User: This site on a MogA/MoaB family molybdenum cofactor biosynthesis protein, from an Armatimonadota bacterium, mixes greasy side chains and prolines with charged groups. How can a binder cover the former without stranding the latter away from water?

Target: MIRVGVLSISSRSSRGDAEDAAGQRICALLPPGYCTTVEYSVVPNEVETIRVTLREWAARCDVVLTTGGTGLAANDITPEATRSVLDRECPGIAEAIRASGYARRPHAILSRGLAGTIGSCLVVNLPGGLVGVEEGMEVILPFLAHAVDVVKASGHH

Starting binder, 63 residues: SEELEEELRDIERLIRYARKMREVILAYIEEGGDPDSTARYIEGYLNLVDYIEERIREYRRKA

Folding the sequences together gives this model.
Amino acid sequence: MIRVGVLSISSRSSRGDAEDAAGQRICALLPPGYCTTVEYSVVPNEVETIRVTLREWAARCDVVLTTGGTGLAANDITPEATRSVLDRECPGIAEAIRASGYARRPHAILSRGLAGTIGSCLVVNLPGGLVGVEEGMEVILPFLAHAVDVVKASGHH
Amino acid sequence: SEELEEELRDIERLIRYARKMREVILAYIEEGGDPDSTARYIEGYLNLVDYIEERIREYRRKA
């Protein structure tokens, strides 16, 4: 059973000013019996809050999926927060997500999402919005069990 | 209805996930993958198939 953390980065949603549609959609797309959501939170667009959460969850999740804060706006800082805590970057995952999005919507290449590892935990920045989350999940879910095994082998030395 | 259409779209997504998962498992086997790992991946695939069947039954009950 893959232990998944879902971290939504949205200042509006963290204040209760909007529903966390994207983060809730990730949770709804995780098939029971294959994955179990062990952590869910909505946090503001703040670098240190994201960094602390990713580090804490990496100790108890096999995968952390984030959504939000990956664009080019001034407060889109999820990639910077993520990069600061990754032990090893896996650009192929992020490239596959962007390529899948680009095939449908050319502006998908404006996303700055990353993927990589913190210890034995795989971290993936999914695109924002409902459609972006759905497309990103379609890319990663089929490989998730194998990816987790590979990451666990790489993280244990 | 809108609710039924959304449910059908979700079932279609789950079927696409299952088809891709099958491709990954077959590629792993072709590459000489570990038998114990292969068995776990097949179990996960079968759990997904069971879940799809549950969603189809629920959809039919509502339709």
């Amino acid at each position: 059973m893959i232990r998944v953390g879902v971290l939504s980065i949205s200042s509006r949603s963290s204040r209760g000013d909007a529903e966390d549609a994207a983060g809730q959609r990730i949770c709804a797309l995780l098939p029971p019996g294959y994955c179990t959501t062990v952590e869910y939170s909505v946090v503001p667009n703040e670098v240190e809050t994201i960094r602390v959460t990713l580090r804490e969850w990496a100790a108890r999740c096999d995968v952390v999926l984030t959504t939000g804060g990956t664009g080019l706006a001034a407060n889109d800082i999820t990639p910077e927060a993520t990069r600061s805590v990754l032990d090893r970057e896996c650009p192929g995952i992020a490239e596959a997500i962007r390529a899948s999005g680009y095939a449908r919507r050319p502006h998908a290449i404006l996303s700055r999402g990353l993927a990589g590892t913190i210890g034995s935990c795989l971290v993936v920045n999914l695109p924002g919005g409902l459609v972006g989350v759905e497309e990103g999940m379609e890319v990663i879910l089929p490989f998730l069990a194998h990816a987790v095994d590979v990451v666990k082998a790489s993280g244990h030395h | 209805s809108e609710e039924l259409e959304e449910e059908l779209r979700d079932i279609e997504r789950l079927i696409r996930y299952a088809r891709k998962m099958r491709e990954v498992i077959l590629a792993y086997i072709e590459e000489g993958g570990d038998p114990d790992s292969t068995a776990r991946y097949i179990e996960g695939y079968l759990n997904l198939v069971d879940y799809i069947e549950e969603r189809i039954r629920e959809y039919r009950r509502k339709a």

Advisor: Each mutation to the binder tests that balance against the best design so far. All structures and outcomes here are model predictions, plausible but unverified by measurement.

User: Binder Tyr17 rests on target Glu138 and Leu141, Lys20 on target Pro142, and Met21 on target Tyr34. How do p.Tyr17Lys, p.Lys20Asn and p.Met21Ile together look for binding?

Advisor: Poor; predicted binding deteriorates. No reliable pose emerges, so the contacts cannot identify a cause.

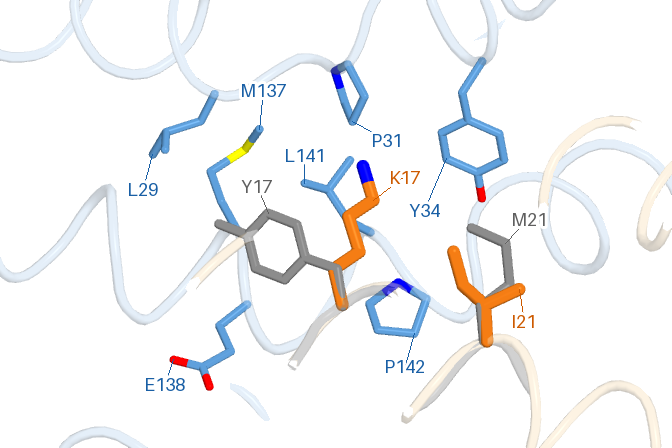
Mutations p.Tyr17Lys and p.Met21Ile, overlaid on the earlier pose near target Tyr34, Glu138 and Leu141, with old side chains gray, new ones orange and target residues blue. These views use one predicted model apiece and draw its polar contacts as dashes; a bond that most other predictions lack is treated as absent in the text.

User: Binder Arg40 pairs with target Asp149, while Tyr41 lies against target Ala145 and hydrogen-bonds to His146 and Asp149. Do p.Arg40Leu and p.Tyr41Ile leave predicted binding better or worse?

Advisor: Neither; predicted binding is about equal. Ile41 still covers target Ala145 and His146. Leu40 hardly reaches target Asp149, but binder Ser37 gains a hydrogen bond there, perhaps compensating.

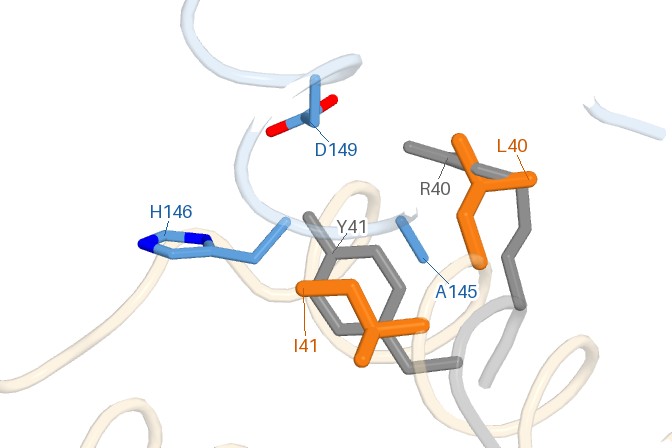
Mutations p.Tyr41Ile and p.Arg40Leu beside target Ala145, His146 and Asp149.

User: Binder Arg16 pairs with target Glu138, Tyr28 touches target His146, and Tyr51 covers target Pro31 and Pro32. Is weaker binding predicted for p.Arg16Glu, p.Tyr28Gln and p.Tyr51Glu?

Advisor: Yes, weaker binding is predicted, with no dependable pose. Charge repulsion and lost ring packing could both contribute.

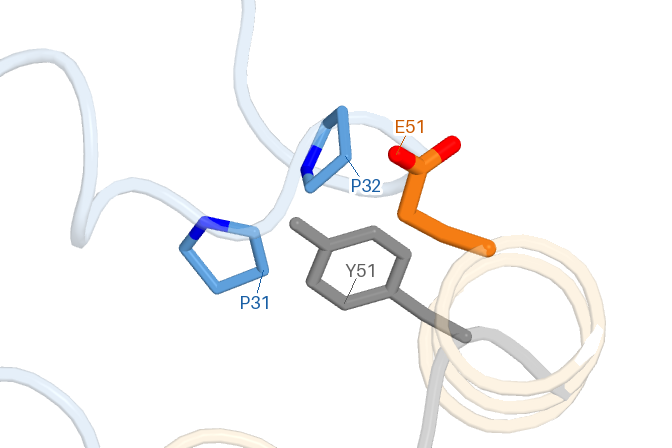
Mutation p.Tyr51Glu beside target Pro31 and Pro32.

User: Binder Leu48 sits on target Pro31. Is p.Leu48Gln expected to bring stronger binding?

Advisor: No, predicted binding weakens, and the pose becomes uncertain. A polar amide is probably a poor partner for proline's nonpolar ring.

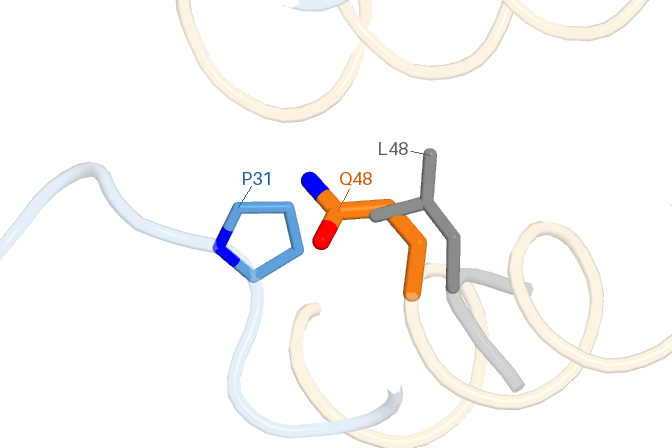
Mutation p.Leu48Gln beside target Pro31.

User: Binder Tyr17 still lies against target Glu138 and Leu141. Is p.Tyr17Met predicted to strengthen or weaken binding?

Advisor: It is predicted to strengthen it, so this becomes the best design so far. Met17 keeps both contacts, and binder Arg13 now also leans on target Glu138. A slimmer nonpolar side chain may fit more comfortably.

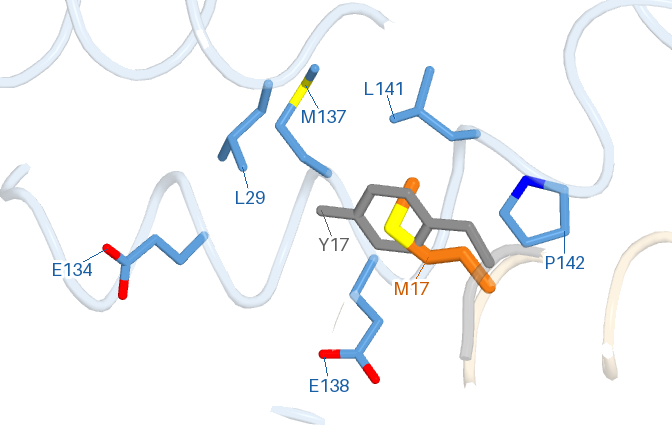
Mutation p.Tyr17Met near target Glu138, Leu141 and Pro142.

User: Binder Arg13 forms salt bridges with target Glu134 and Glu138 but lies near target Arg25. Binder Gly44 scarcely reaches target Tyr34. Any binding penalty from p.Arg13Met and p.Gly44Leu?

Advisor: None; the prediction is a large bonus, and both carry forward. Met13 nestles against target Leu29 and both glutamates, while Leu44 covers target Tyr34. Added nonpolar contact and relieved repulsion plausibly outweigh the lost salt bridges, though neither mutation can be credited alone.

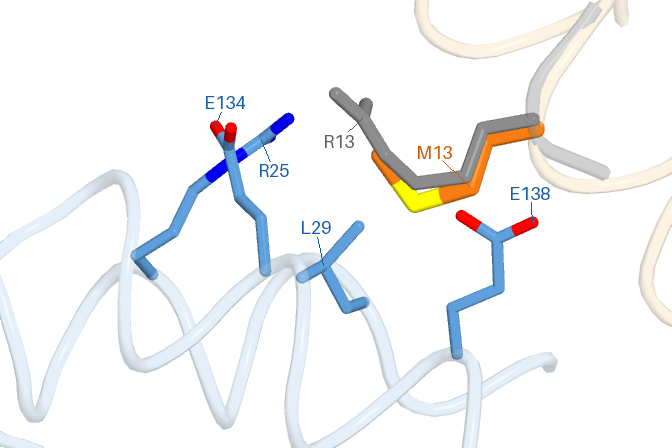
Mutation p.Arg13Met among target Arg25, Leu29, Glu134 and Glu138.

User: Binder Ser37 grazes target Asp149. How does p.Ser37Lys look?

Advisor: Unremarkable, with predicted binding unchanged. Lys37 also only grazes the aspartate, forming no salt bridge, so Ser37 stays.

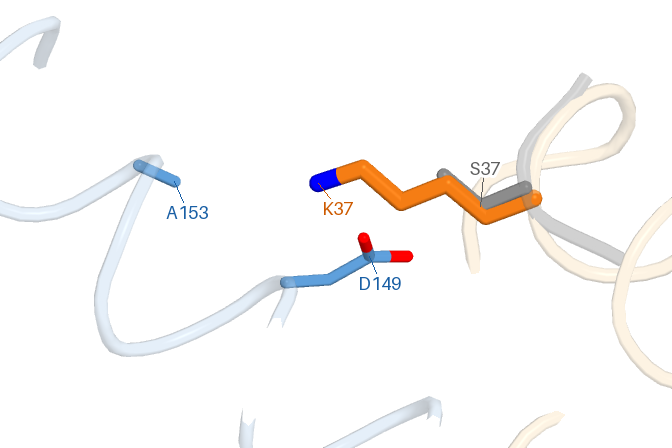
Mutation p.Ser37Lys near target Asp149 and Ala153.

User: Binder Met13 touches target Leu29, Glu134 and Glu138, and Tyr28 touches target His146. Tell me whether p.Met13His with p.Tyr28Thr is predicted to bind better or worse.

Advisor: Far worse, by prediction. Thr28 still meets target His146, but His13 keeps only target Glu138, and binder Met17 shifts toward target Pro31 and Tyr34. Lost packing around position 13 may contribute.

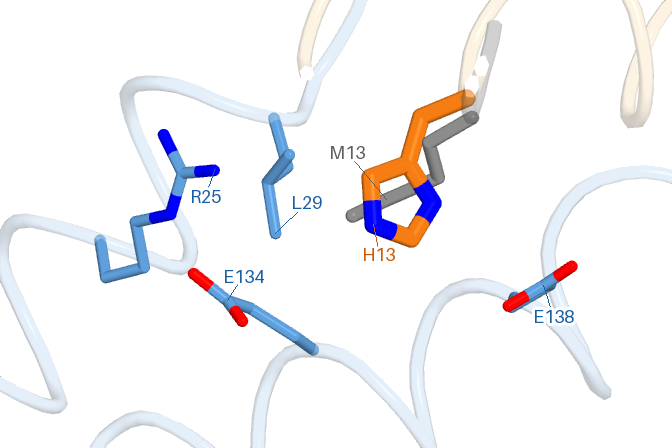
Mutation p.Met13His among target Arg25, Leu29, Glu134 and Glu138.

User: Binder Val24 rests on target Phe143. Would one expect p.Val24Met to bind less well?

Advisor: No, comparable binding is expected. Met24 makes the same nonpolar contact, apparently gaining nothing from its length. Val24 stays.

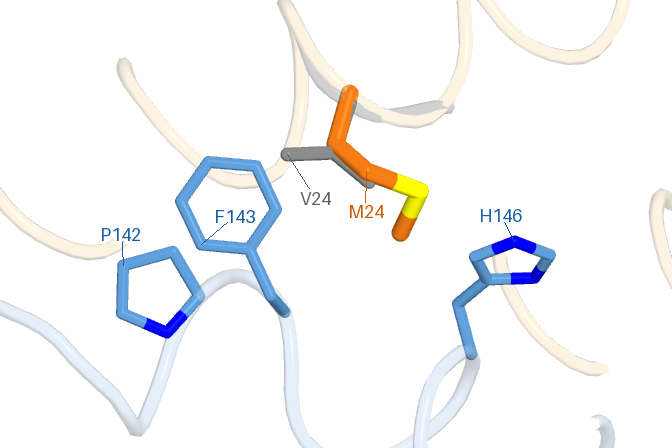
Mutation p.Val24Met near target Pro142, Phe143 and His146.

User: At that same contact with target Phe143, is p.Val24Lys expected to bring stronger binding?

Advisor: No, modelled binding weakens. Lys24 abandons target Phe143 and merely brushes Pro142, suggesting that this spot prefers an uncharged, greasy partner.

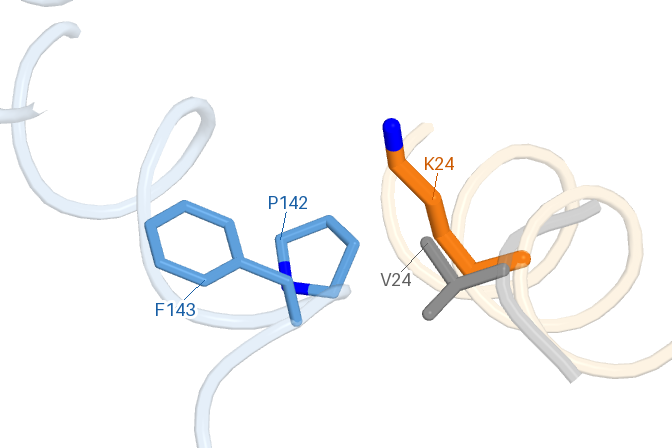
Mutation p.Val24Lys near target Pro142 and Phe143.

User: Binder Glu6 has no lasting contact, and Tyr28 lies on target His146. Are p.Glu6Gln and p.Tyr28Phe predicted to strengthen or weaken binding?

Advisor: Neither; predicted binding stays about the same, and they are not kept. Gln6 skims target Arg25 and Glu134. Phe28 preserves the ring contact, so the hydroxyl seems dispensable.

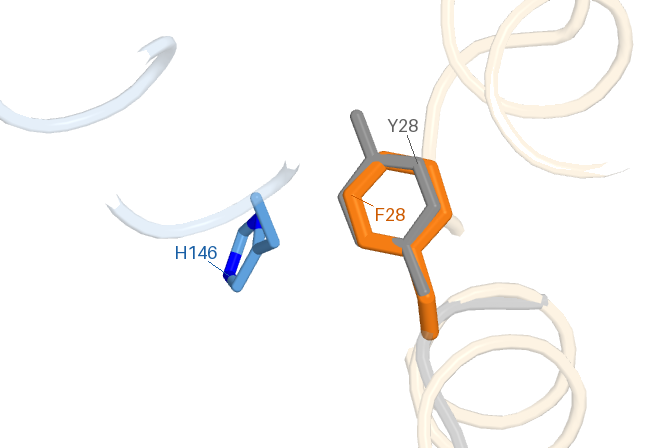
Mutation p.Tyr28Phe beside target His146.

User: Binder Leu14 just reaches target Pro31, Met17 touches target Glu138, Leu141 and Pro142, and Met21 touches target Tyr34 and Pro142. Any penalty from p.Leu14His, p.Met17Ile and p.Met21Phe?

Advisor: None; binding is predicted to improve, and all three carry forward. His14 lies against target Leu29 and Pro31 and hydrogen-bonds to the Leu29 backbone. Ile17 preserves its predecessor's contacts, while Phe21 adds target Ala145. The hydrogen bond and broader packing may both help.

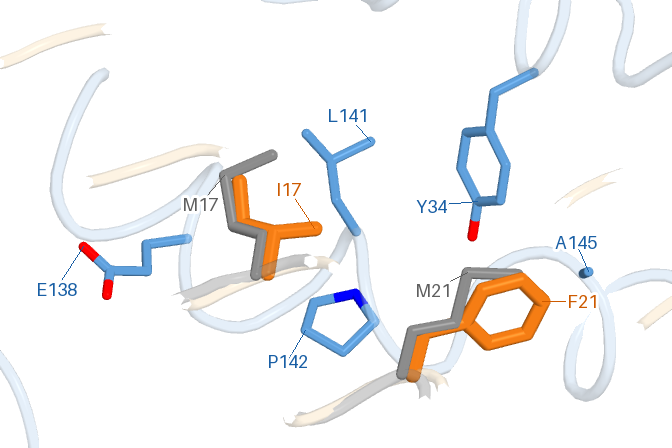
Mutations p.Met17Ile and p.Met21Phe among target Tyr34, Glu138, Leu141, Pro142 and Ala145.

User: Binder Asp10 pairs with target Arg25, Ile17 spans target Glu138, Leu141 and Pro142, and Tyr41 meets target Ala145, His146 and Asp149. How do p.Asp10Glu, p.Ile17Phe and p.Tyr41Arg look?

Advisor: Poor; computed binding deteriorates. Glu10 keeps the salt bridge, and Arg41 bonds to target His146 and Asp149 but loses the packing. Phe17 trades target Glu138 for Pro31 and Tyr34, while binder Met13 slips off target Leu29. The bulkier ring may displace neighboring contacts.

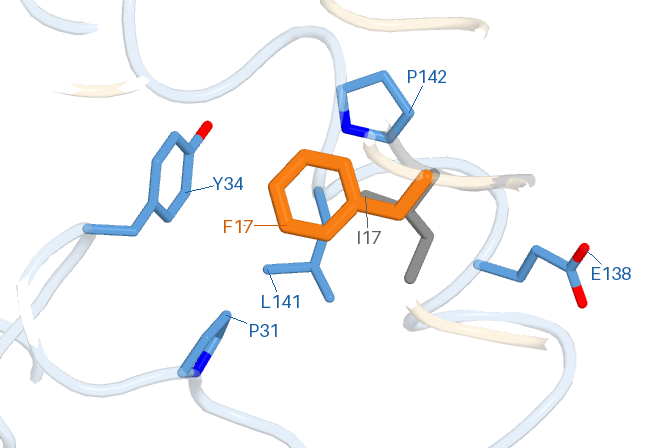
Mutation p.Ile17Phe among target Pro31, Tyr34, Glu138, Leu141 and Pro142.

User: Starting from those same Ile17 and Tyr41 contacts, is p.Ile17Phe with p.Tyr41Ser better or worse?

Advisor: Worse, in the model. Ser41 hardly reaches the target, and Phe17 and Met13 shift as before. That repetition casts suspicion on Phe17, but both steps also remove Tyr41.

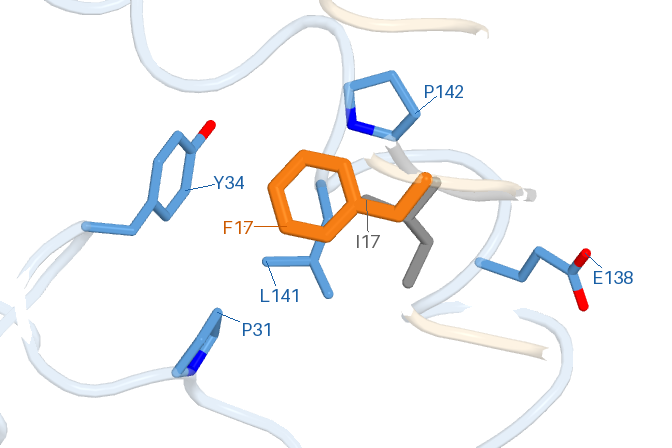
Mutation p.Ile17Phe in this variant, near target Pro31, Tyr34 and Leu141.

User: Binder Arg16 pairs with target Glu138, Phe21 covers target Tyr34, Pro142 and Ala145, and Tyr28 meets target His146. Is weaker binding expected from p.Arg16Tyr, p.Phe21Trp and p.Tyr28Ala?

Advisor: Yes, much weaker binding is predicted. Tyr16 touches target Glu138 without a salt bridge, Trp21 loses target Tyr34, and Ala28 makes no stable contact. These losses probably add up.

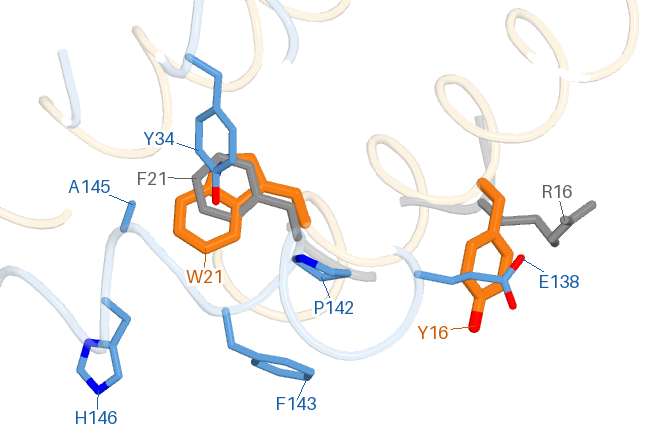
Mutations p.Phe21Trp and p.Arg16Tyr near target Tyr34, Glu138, Pro142 and Ala145.

User: Binder Leu8 has no persistent target contact. Is p.Leu8Lys predicted to bring stronger binding?

Advisor: No; predicted binding matches the best design so far. Lys8 also stays clear of the target, and Leu8 is retained.

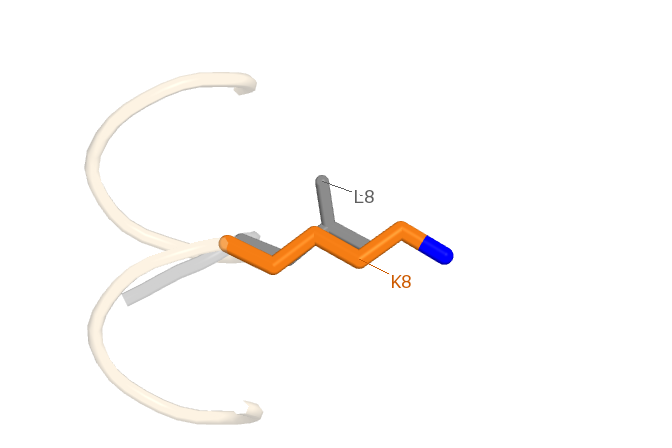
Mutation p.Leu8Lys, with no target residue close enough to draw.

User: Binder Asp10 pairs with target Arg25, Ile17 touches target Glu138, Leu141 and Pro142, and Ser37 grazes target Asp149. Are p.Asp10Arg, p.Ile17Leu and p.Ser37Leu predicted to strengthen or weaken binding?

Advisor: They are predicted to weaken it greatly. Arg10 loses the salt bridge, although binder Glu6 picks one up with target Arg25. Leu17 lets go of target Glu138, and Leu37 makes no lasting contact. Charge reversal near target Arg25 is a plausible cause, but is not isolated.

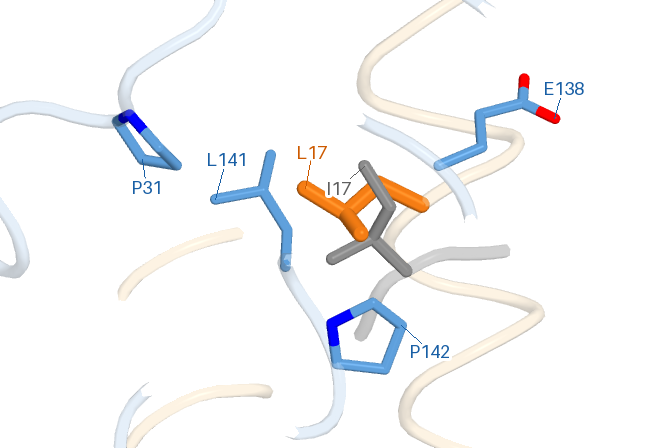
Mutation p.Ile17Leu near target Pro31, Glu138, Leu141 and Pro142.

User: Which design comes out best overall?

Advisor: The one carrying p.Arg13Met, p.Leu14His, p.Tyr17Ile, p.Met21Phe and p.Gly44Leu. It is predicted to bind far better than the start, with a confidently modelled interface.

Final binder: SEELEEELRDIEMHIRIARKFREVILAYIEEGGDPDSTARYIELYLNLVDYIEERIREYRRKA

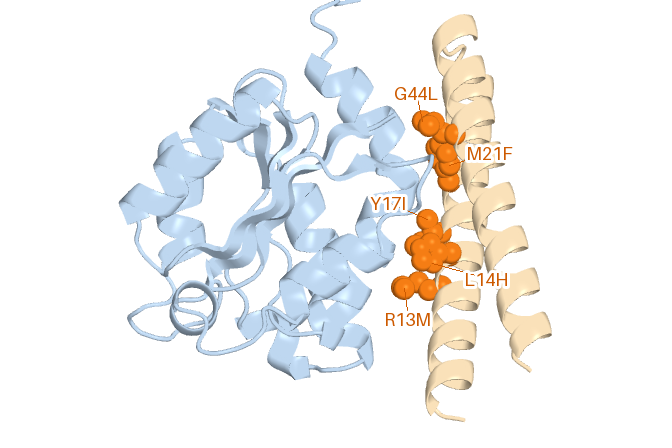
The final complex, with the target pale blue, the binder pale orange and side chains differing from the start as orange spheres.

User: What does this target want from a binder?

Advisor: The predictions favor a nonpolar center with polar partners around it. On the binder's first helix, that means Met13 on target Leu29, methionine or isoleucine at 17 on target Leu141, Phe21 across target Tyr34, Pro142 and Ala145, and valine or methionine at 24 on target Phe143. On the second, Leu44 covers target Tyr34, while Leu48 and Tyr51 cover target Pro31.

Around these, the favored design hydrogen-bonds His14 and Asn47 to the target backbone, pairs Asp10 with target Arg25 and Arg16 with target Glu138, and sets rings at 28 and 41 against target His146. Binder Arg40 and Tyr41 can be replaced together at little predicted cost.

The clearest things to avoid are glutamine at binder position 48 and lysine at 24. Evidence from combined mutations also discourages aromatic bulk at 17, small residues at 28 and charge reversals at 10 or 16.